# Substitutions in a minibinder against an alpha-D-phosphohexomutase C-terminal domain protein

The target is an alpha-D-phosphohexomutase C-terminal domain-containing protein from Verrucomicrobiales, possibly represented here by just one domain. The site is a face of beta strands and neighboring loops, which the 93-residue binder meets with helices 3 and 4. All structures and binding effects below are computed, and none is measured.

Target sequence: MREFPQELVNLKVAAKPPLATLPGLQKLMKEADAAFGDAGRQLIRYSGTENKIRILVEHRDADTVDEWIGKFTEAVKEDIGVAV

Starting binder: MVTVPVLRADYEEARRGIKEEGVAERLRLFEEYPPRNAGKDDYPFIDLDEEGQNIYFDVFMGFADDQAGHKNSPAYKAVQRGLSAYRRALKAQ

Predicted complex (target, then binder):
């Protein structure tokens, strides 16, 4: 079975507000779902026990994976803030 | 309910990683959601309710986080395959 390109990112975050309340990130998640169709998937969840957000992007096109990982990372920084 | 056809070697690698890393909450995946057809297939099926899905994702993503300095390793590749198997199972819903 052919594996799609995949990127996995874990970011330490300043807070964990409900994902549904994050305007930039929610918009991008909906855009990704619409744009990816059957060609890709995103999964974004907080860690249950750590102040981290976990981002998976998988798409048949590796450039698309890189692009959306970048978009999601920036939205997290803008909506929540990344802990240093 | 989501049924994930995870490769046996990837399942075992994820479990081995937990023991070395020491995160007890992640062991719940292997204790509460054992594969049901493990005896005959390279791809045992793991049946996940909503809580089990969260635990599965946390196990594999946490393992990826622990292995971030070793992205070319067989262990990291096993993590990627386990997450791809979960992603495929979600799409089949």
């Amino acid at each position: 079975m052919r594996e799609f390109p995949q990127e996995l990112v874990n970011l330490k975050v300043a807070a964990k507000p409900p994902l549904a309340t994050l305007p930039g990130l929610q918009k991008l998640m909906k855009e990704a779902d619409a744009a990816f169709g059957d060609a890709g998937r995103q999964l974004i969840r907080y860690s249950g026990t750590e102040n981290k957000i976990r981002i998976l992007v998988e798409h048949r096109d590796a450039d698309t994976v890189d692009e959306w990982i970048g978009k999601f990372t920036e939205a997290v920084k803008e909506d929540i803030g990344v802990a240093v | 309910m989501v049924t994930v056809p995870v490769l046996r070697a990837d399942y075992e690698e994820a479990r081995r990683g937990i023991k070395e890393e020491g995160v007890a909450e992640r062991l719940r995946l292997f204790e509460e959601y054992p594969p049901r057809n493990a005896g005959k297939d390279d791809y045992p099926f793991i049946d996940l309710d909503e809580e089990g899905q969260n635990i599965y994702f946390d196990v594999f993503m946490g393992f990826a986080d622990d292995q971030a300095g070793h992205k070319n390793s067989p262990a990291y590749k096993a993590v990627q395959r386990g997450l791809s198997a979960y992603r495929r199972a979600l799409k089949a819903q």

Each round makes one substitution in the template, meaning the best binder so far.

## Round 1: D65→E

The D65→E mutant should bind far less avidly than the template. D65, on helix 3, rests against target N10 and forms a salt bridge with target K52. Glutamate keeps the charge with a longer reach, yet the mutant has no reliable pose, so the cause is unclear.

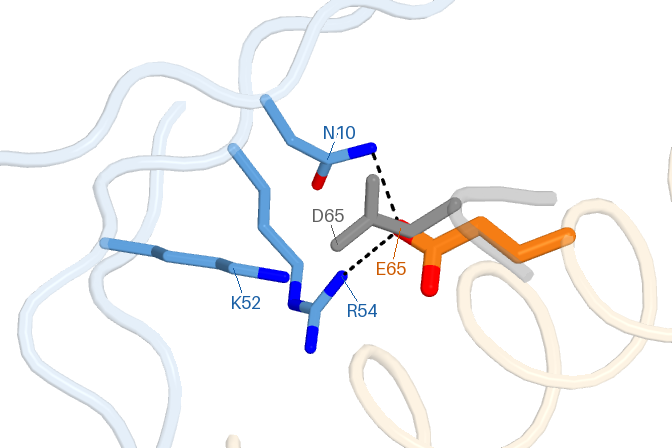
D65→E with target N10, K52 and R54; in the close-ups, the old side chain is gray, the new one orange and the target's residues blue. In every panel, a dashed line is a polar contact in that particular model; the text follows the consensus of the predictions, so the two can differ.

## Round 2: G62→L

G62→L gives a much worse predicted binder. This helix 3 glycine only grazes target R54. Leucine may be too bulky for the gap, though no trustworthy complex emerges to check that.

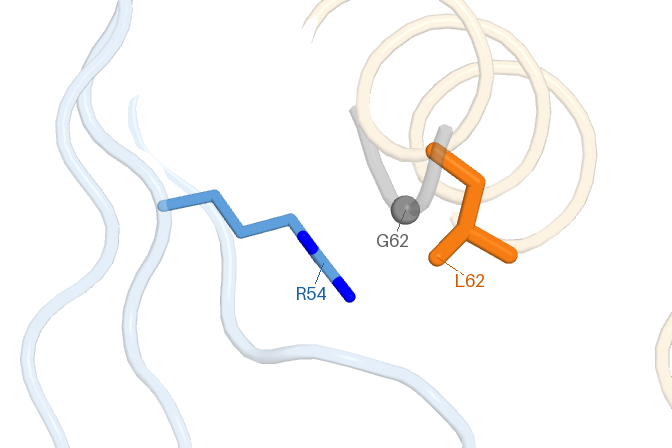
G62→L with target R54.

## Round 3: D65→H

With D65→H, predicted binding worsens sharply. Histidine gives up the negative charge that pairs with target K52. The pose is uncertain, and since glutamate also fares badly in this template, charge cannot be the whole explanation.

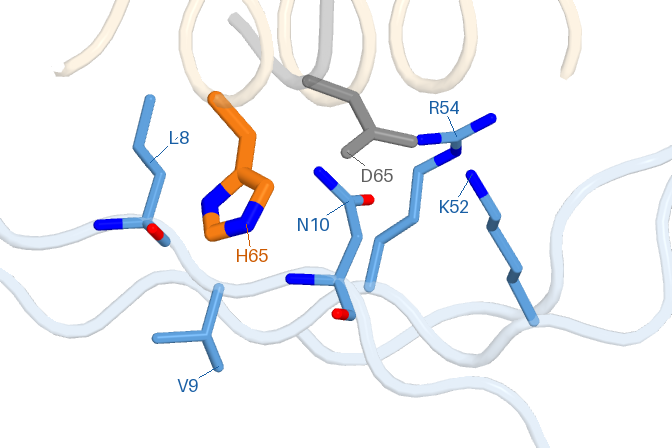
D65→H with target L8, V9, N10, K52 and R54.

## Round 4: R87→K

Introduced into the template, R87→K produces a large predicted loss in binding. R87, on helix 4, lies against target R41 and forms a salt bridge with target E58. Positive charge alone appears insufficient here, although the lysine mutant cannot be placed with confidence.

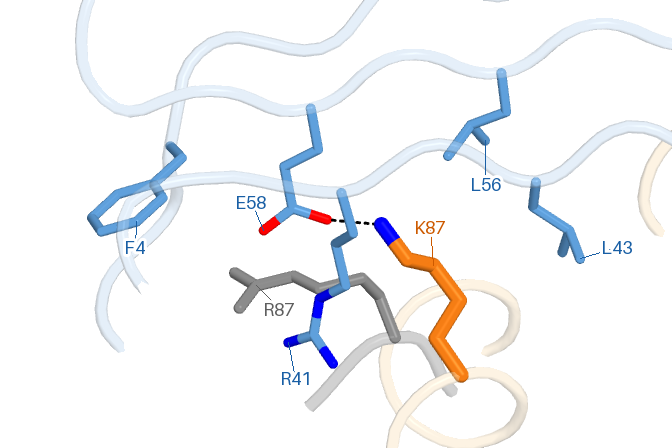
R87→K with target F4, R41, L43, L56 and E58.

## Round 5: Y86→A

The calculations indicate that Y86→A strongly disfavors complex formation. The helix 4 tyrosine covers target L43. Removing its ring plausibly costs hydrophobic burial, but there is no dependable pose to confirm it.

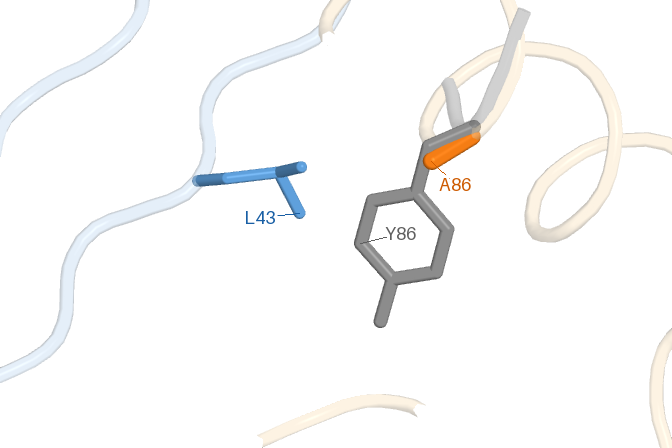
Y86→A laid onto the earlier design's pose, with target L43.

## Round 6: A64→Q

A64→Q is predicted to make a far looser binder. A64, on helix 3, nestles against target L8, where a longer, polar side chain probably fits poorly. The mutant's binding mode is unresolved.

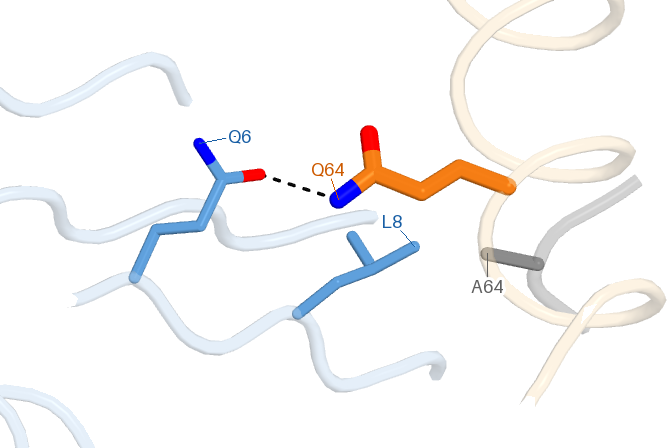
A64→Q with target Q6 and L8.

## Round 7: F57→Q

The F57→Q mutant should bind much less avidly. F57, on helix 3, spreads across target L43, R45 and L56. Glutamine yields no convincing pose, presumably because an amide cannot replace that broad nonpolar surface. After this round, the template is still the starting binder.

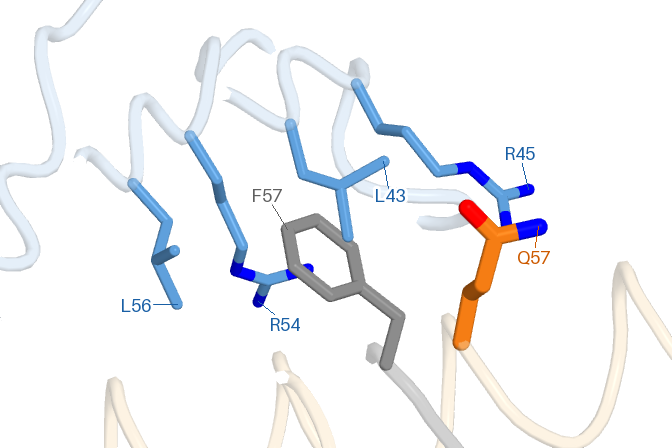
F57→Q with target L43, R45, R54 and L56.

## Round 8: R87→L

R87→L gives a better predicted binder. Leucine surrenders the salt bridge with target E58, but still touches that residue and target R41 while adding contact with target L43 and L56. Elsewhere, binder D58 gains a hydrogen bond to the backbone of target G48, and binder K91 stops leaning on target D38.

Filling out the leucine patch seems to be worth more than the ion pair. R87→L is carried forward.

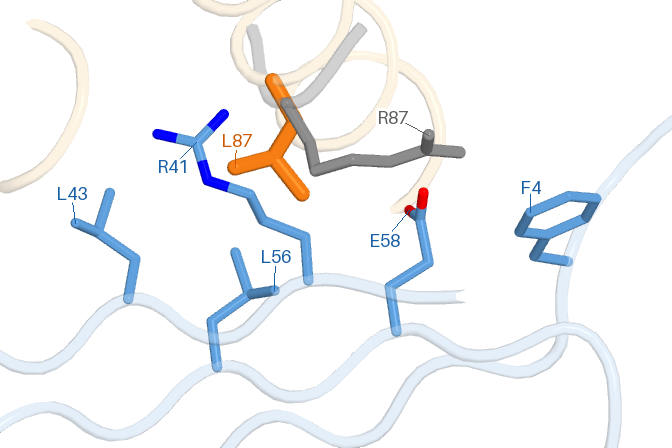
R87→L with target F4, R41, L43, L56 and E58.

## Round 9: G82→L

With G82→L, predicted binding improves greatly. Neither residue makes steady contact with the target from this helix 4 position. Binder K91 gains a hydrogen bond to the backbone of target G40, while binder M61 loses touch with target I55 and binder S84 loses its hydrogen bond to target Q6.

Those shifts hardly explain the gain. Leucine favors helices much more than glycine does, so it may steady the binding helix. The template now carries R87→L and G82→L.

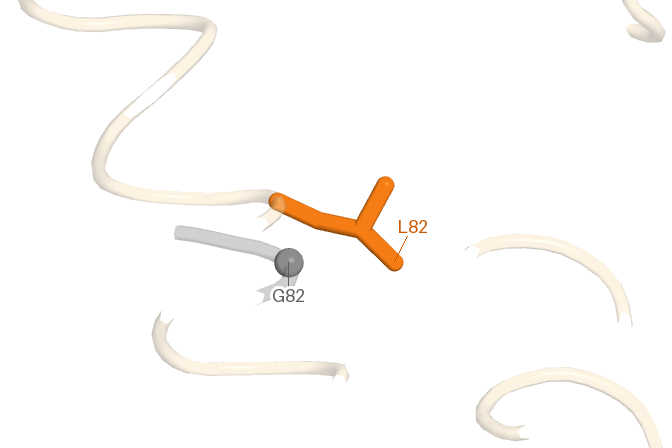
G82→L, with no target residue close enough to be drawn.

## Round 10: D65→E

Introduced into this template, D65→E produces essentially no net change in predicted binding. Glutamate keeps the contacts with target N10 and K52, adds a salt bridge with target R54, and no longer sits near the like charge of target E50. Meanwhile, binder Q80 loses a hydrogen bond to target Q6.

D65 stays. The contrast with round 1 suggests that tolerance for a substitution depends on the rest of the binder.

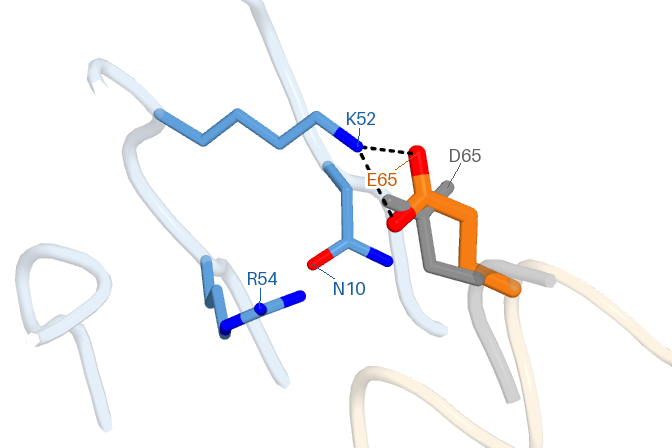
D65→E with target N10, K52 and R54.

## Round 11: R81→P

The calculations indicate that R81→P heavily disfavors complex formation. R81, on helix 4, forms a salt bridge with target E3, whereas proline makes no lasting contact. Binder Q80 also loses its packing and a backbone hydrogen bond with target Q6, and binder S84 releases target E58.

Proline probably distorts the helix, and new polar contacts with target E7, N10 and R45 do not compensate.

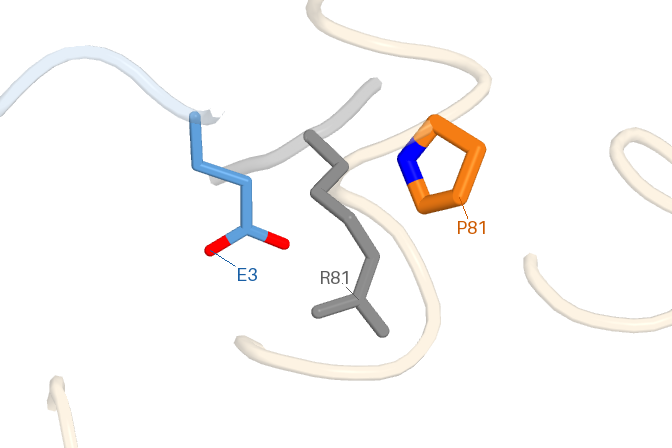
R81→P with target E3.

## Round 12: S84→Y

S84→Y is predicted to make a looser binder. The helix 4 serine hydrogen-bonds to target E58. Tyrosine instead lies against target E3, F4 and E58 and bonds to the backbone of target R2.

Binder F57, however, loses contact with target R54, binder R88 with target R41, and binder K91 with the backbone of target G40. The large ring may nudge the binder out of position.

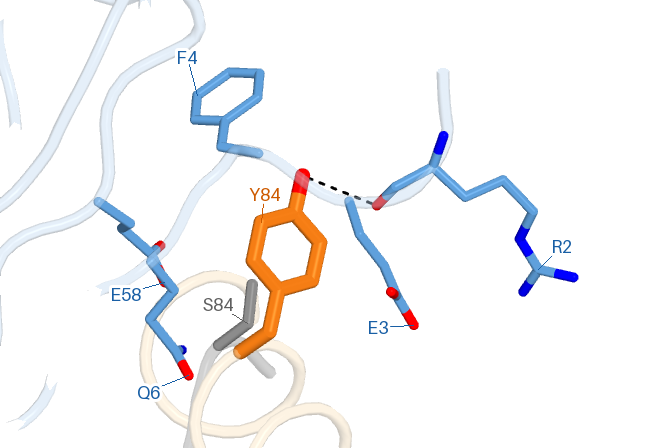
S84→Y with target R2, E3, F4, Q6 and E58.

## Round 13: S84→D

The S84→D mutant should bind far less avidly. Aspartate forms a salt bridge with target R2, but puts a negative charge beside target E58, serine's former partner. Binder Q80 loses packing and a backbone hydrogen bond with target Q6. Repulsion and these losses likely outweigh the gains, including a hydrogen bond from binder D58 to target S47.

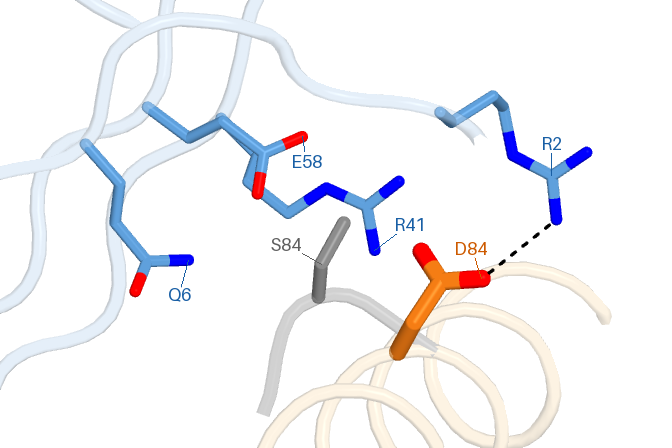
S84→D with target R2, Q6, R41 and E58.

## Round 14: L83→M

L83→M gives a much worse predicted binder. From helix 4, leucine touches target L8 and L56, while methionine keeps only L56. Binder Q80 loses a hydrogen bond to target Q6, and binder R88 leaves target R41. Both side chains are hydrophobic, so leucine's branched shape probably matters.

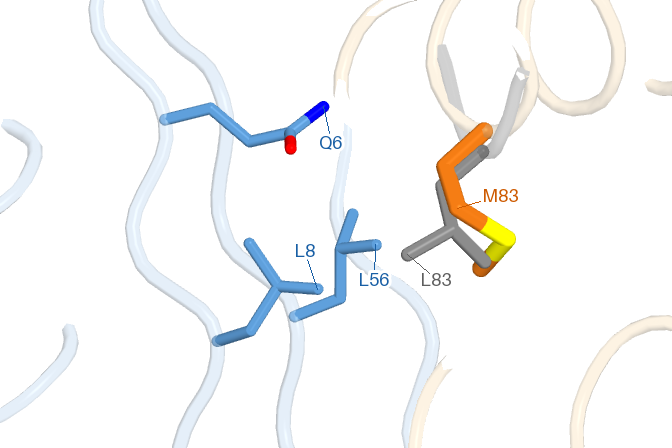
L83→M with target Q6, L8 and L56.

## Round 15: L87→F

With L87→F, predicted binding worsens substantially. Phenylalanine still meets target R41, L43 and L56 but loses target E58. Binder D58, Q80 and R81 lose polar links to target G48, Q6 and E3, respectively, although binder S84 regains target Q6 and binder K91 regains target D38. The ring may be too large to let the helices settle as before.

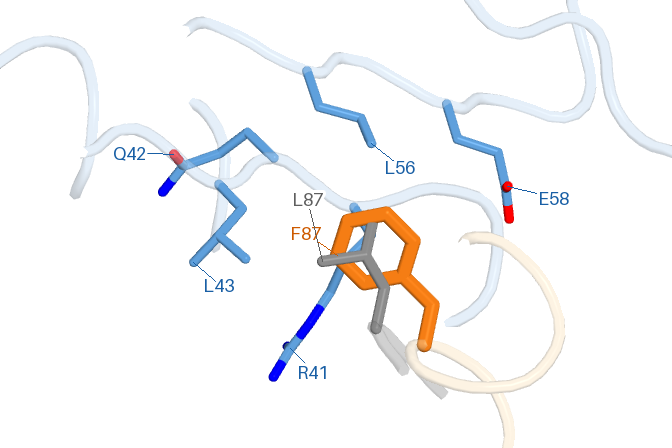
L87→F with target R41, Q42, L43, L56 and E58.

## Round 16: G62→A

Introduced into the template, G62→A leaves predicted binding about the same. Like glycine, alanine just brushes target R54, and binder D65 is no longer close to target E50. There seems to be room for a methyl group but little reward, so G62 stays.

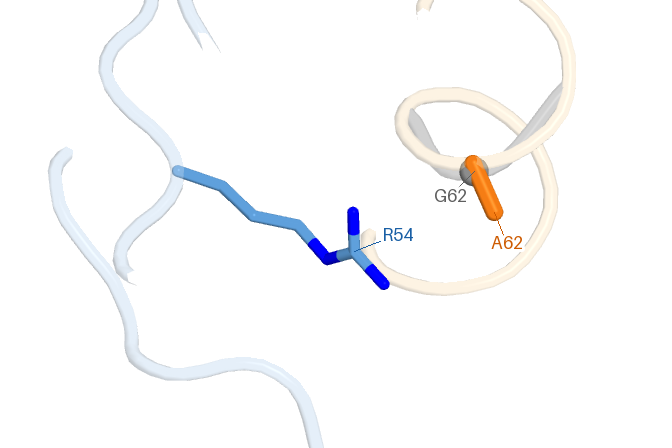
G62→A with target R54.

## Round 17: F57→I

The calculations indicate that F57→I disfavors complex formation. Isoleucine retains target L43 and R45 but misses target R54 and L56, both of which the ring reaches in this template. Binder Y86 also loses target L43. Together with the glutamine result, this suggests a need for breadth as well as hydrophobicity.

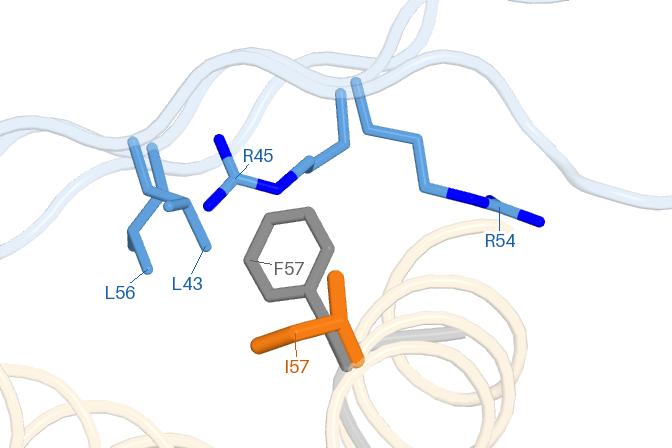
F57→I with target L43, R45, R54 and L56.

## Round 18: M61→R

M61→R is predicted to make a far looser binder. M61, on helix 3, fits among target L8, R54 and L56. Arginine would put a positive charge against leucines and beside another arginine. That is a likely cause, though the mutant has no reliable pose.

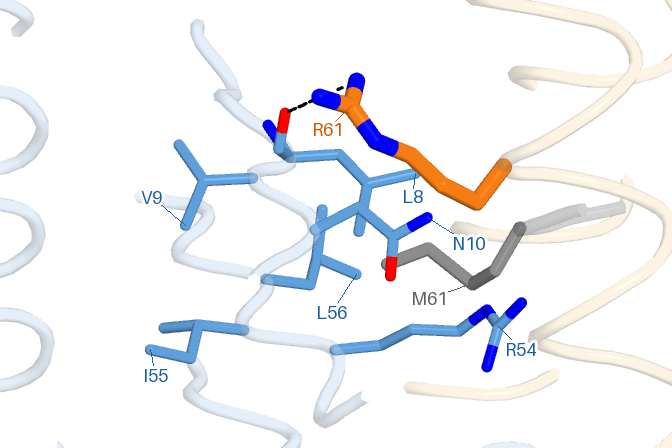
M61→R with target L8, V9, N10, R54, I55 and L56.

## What the predictions favor for this target

The best design is the round 9 template, carrying R87→L and G82→L. It is predicted to bind far better than the starting binder, with a confidently modelled interface.

Final binder: MVTVPVLRADYEEARRGIKEEGVAERLRLFEEYPPRNAGKDDYPFIDLDEEGQNIYFDVFMGFADDQAGHKNSPAYKAVQRLLSAYLRALKAQ

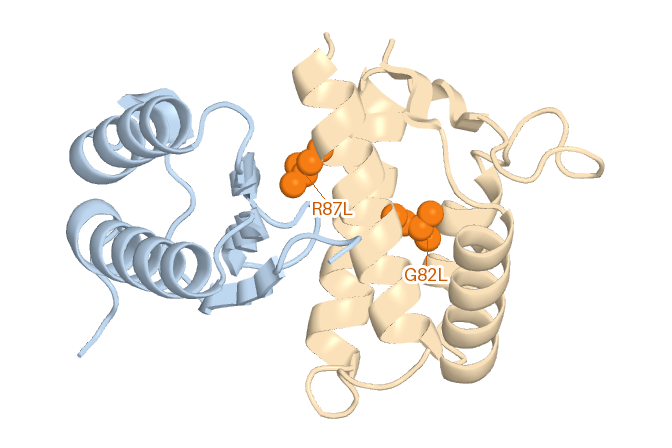
The final complex, with the target pale blue, the binder pale orange and the side chains that differ from the start as orange spheres.

The predictions favor well-fitted hydrophobic cover over target L8, L43 and L56. On the binder, that means a broad ring at F57, methionine at 61, leucines at 83 and 87, and tyrosine at 86. Leucine at binder position 82 helps without steady target contact, perhaps by supporting helix 4.

Around that core, the modelled interface pairs binder D58 and D65 with target R54 and K52, and binder R81 with target E3. Binder Q80 hydrogen-bonds to target Q6, binder S84 to target E58, and binder K91 to the backbone of target G37 and G40. Binder positions 62, 64 and 84 appear to prefer small side chains, with a neutral hydroxyl suiting 84.

The predictions argue against polar or charged replacements in the core, an acid beside target E58, and proline at binder position 81. Even hydrophobic swaps at binder positions 57, 83 and 87 lower predicted binding, so shape seems to matter alongside chemistry.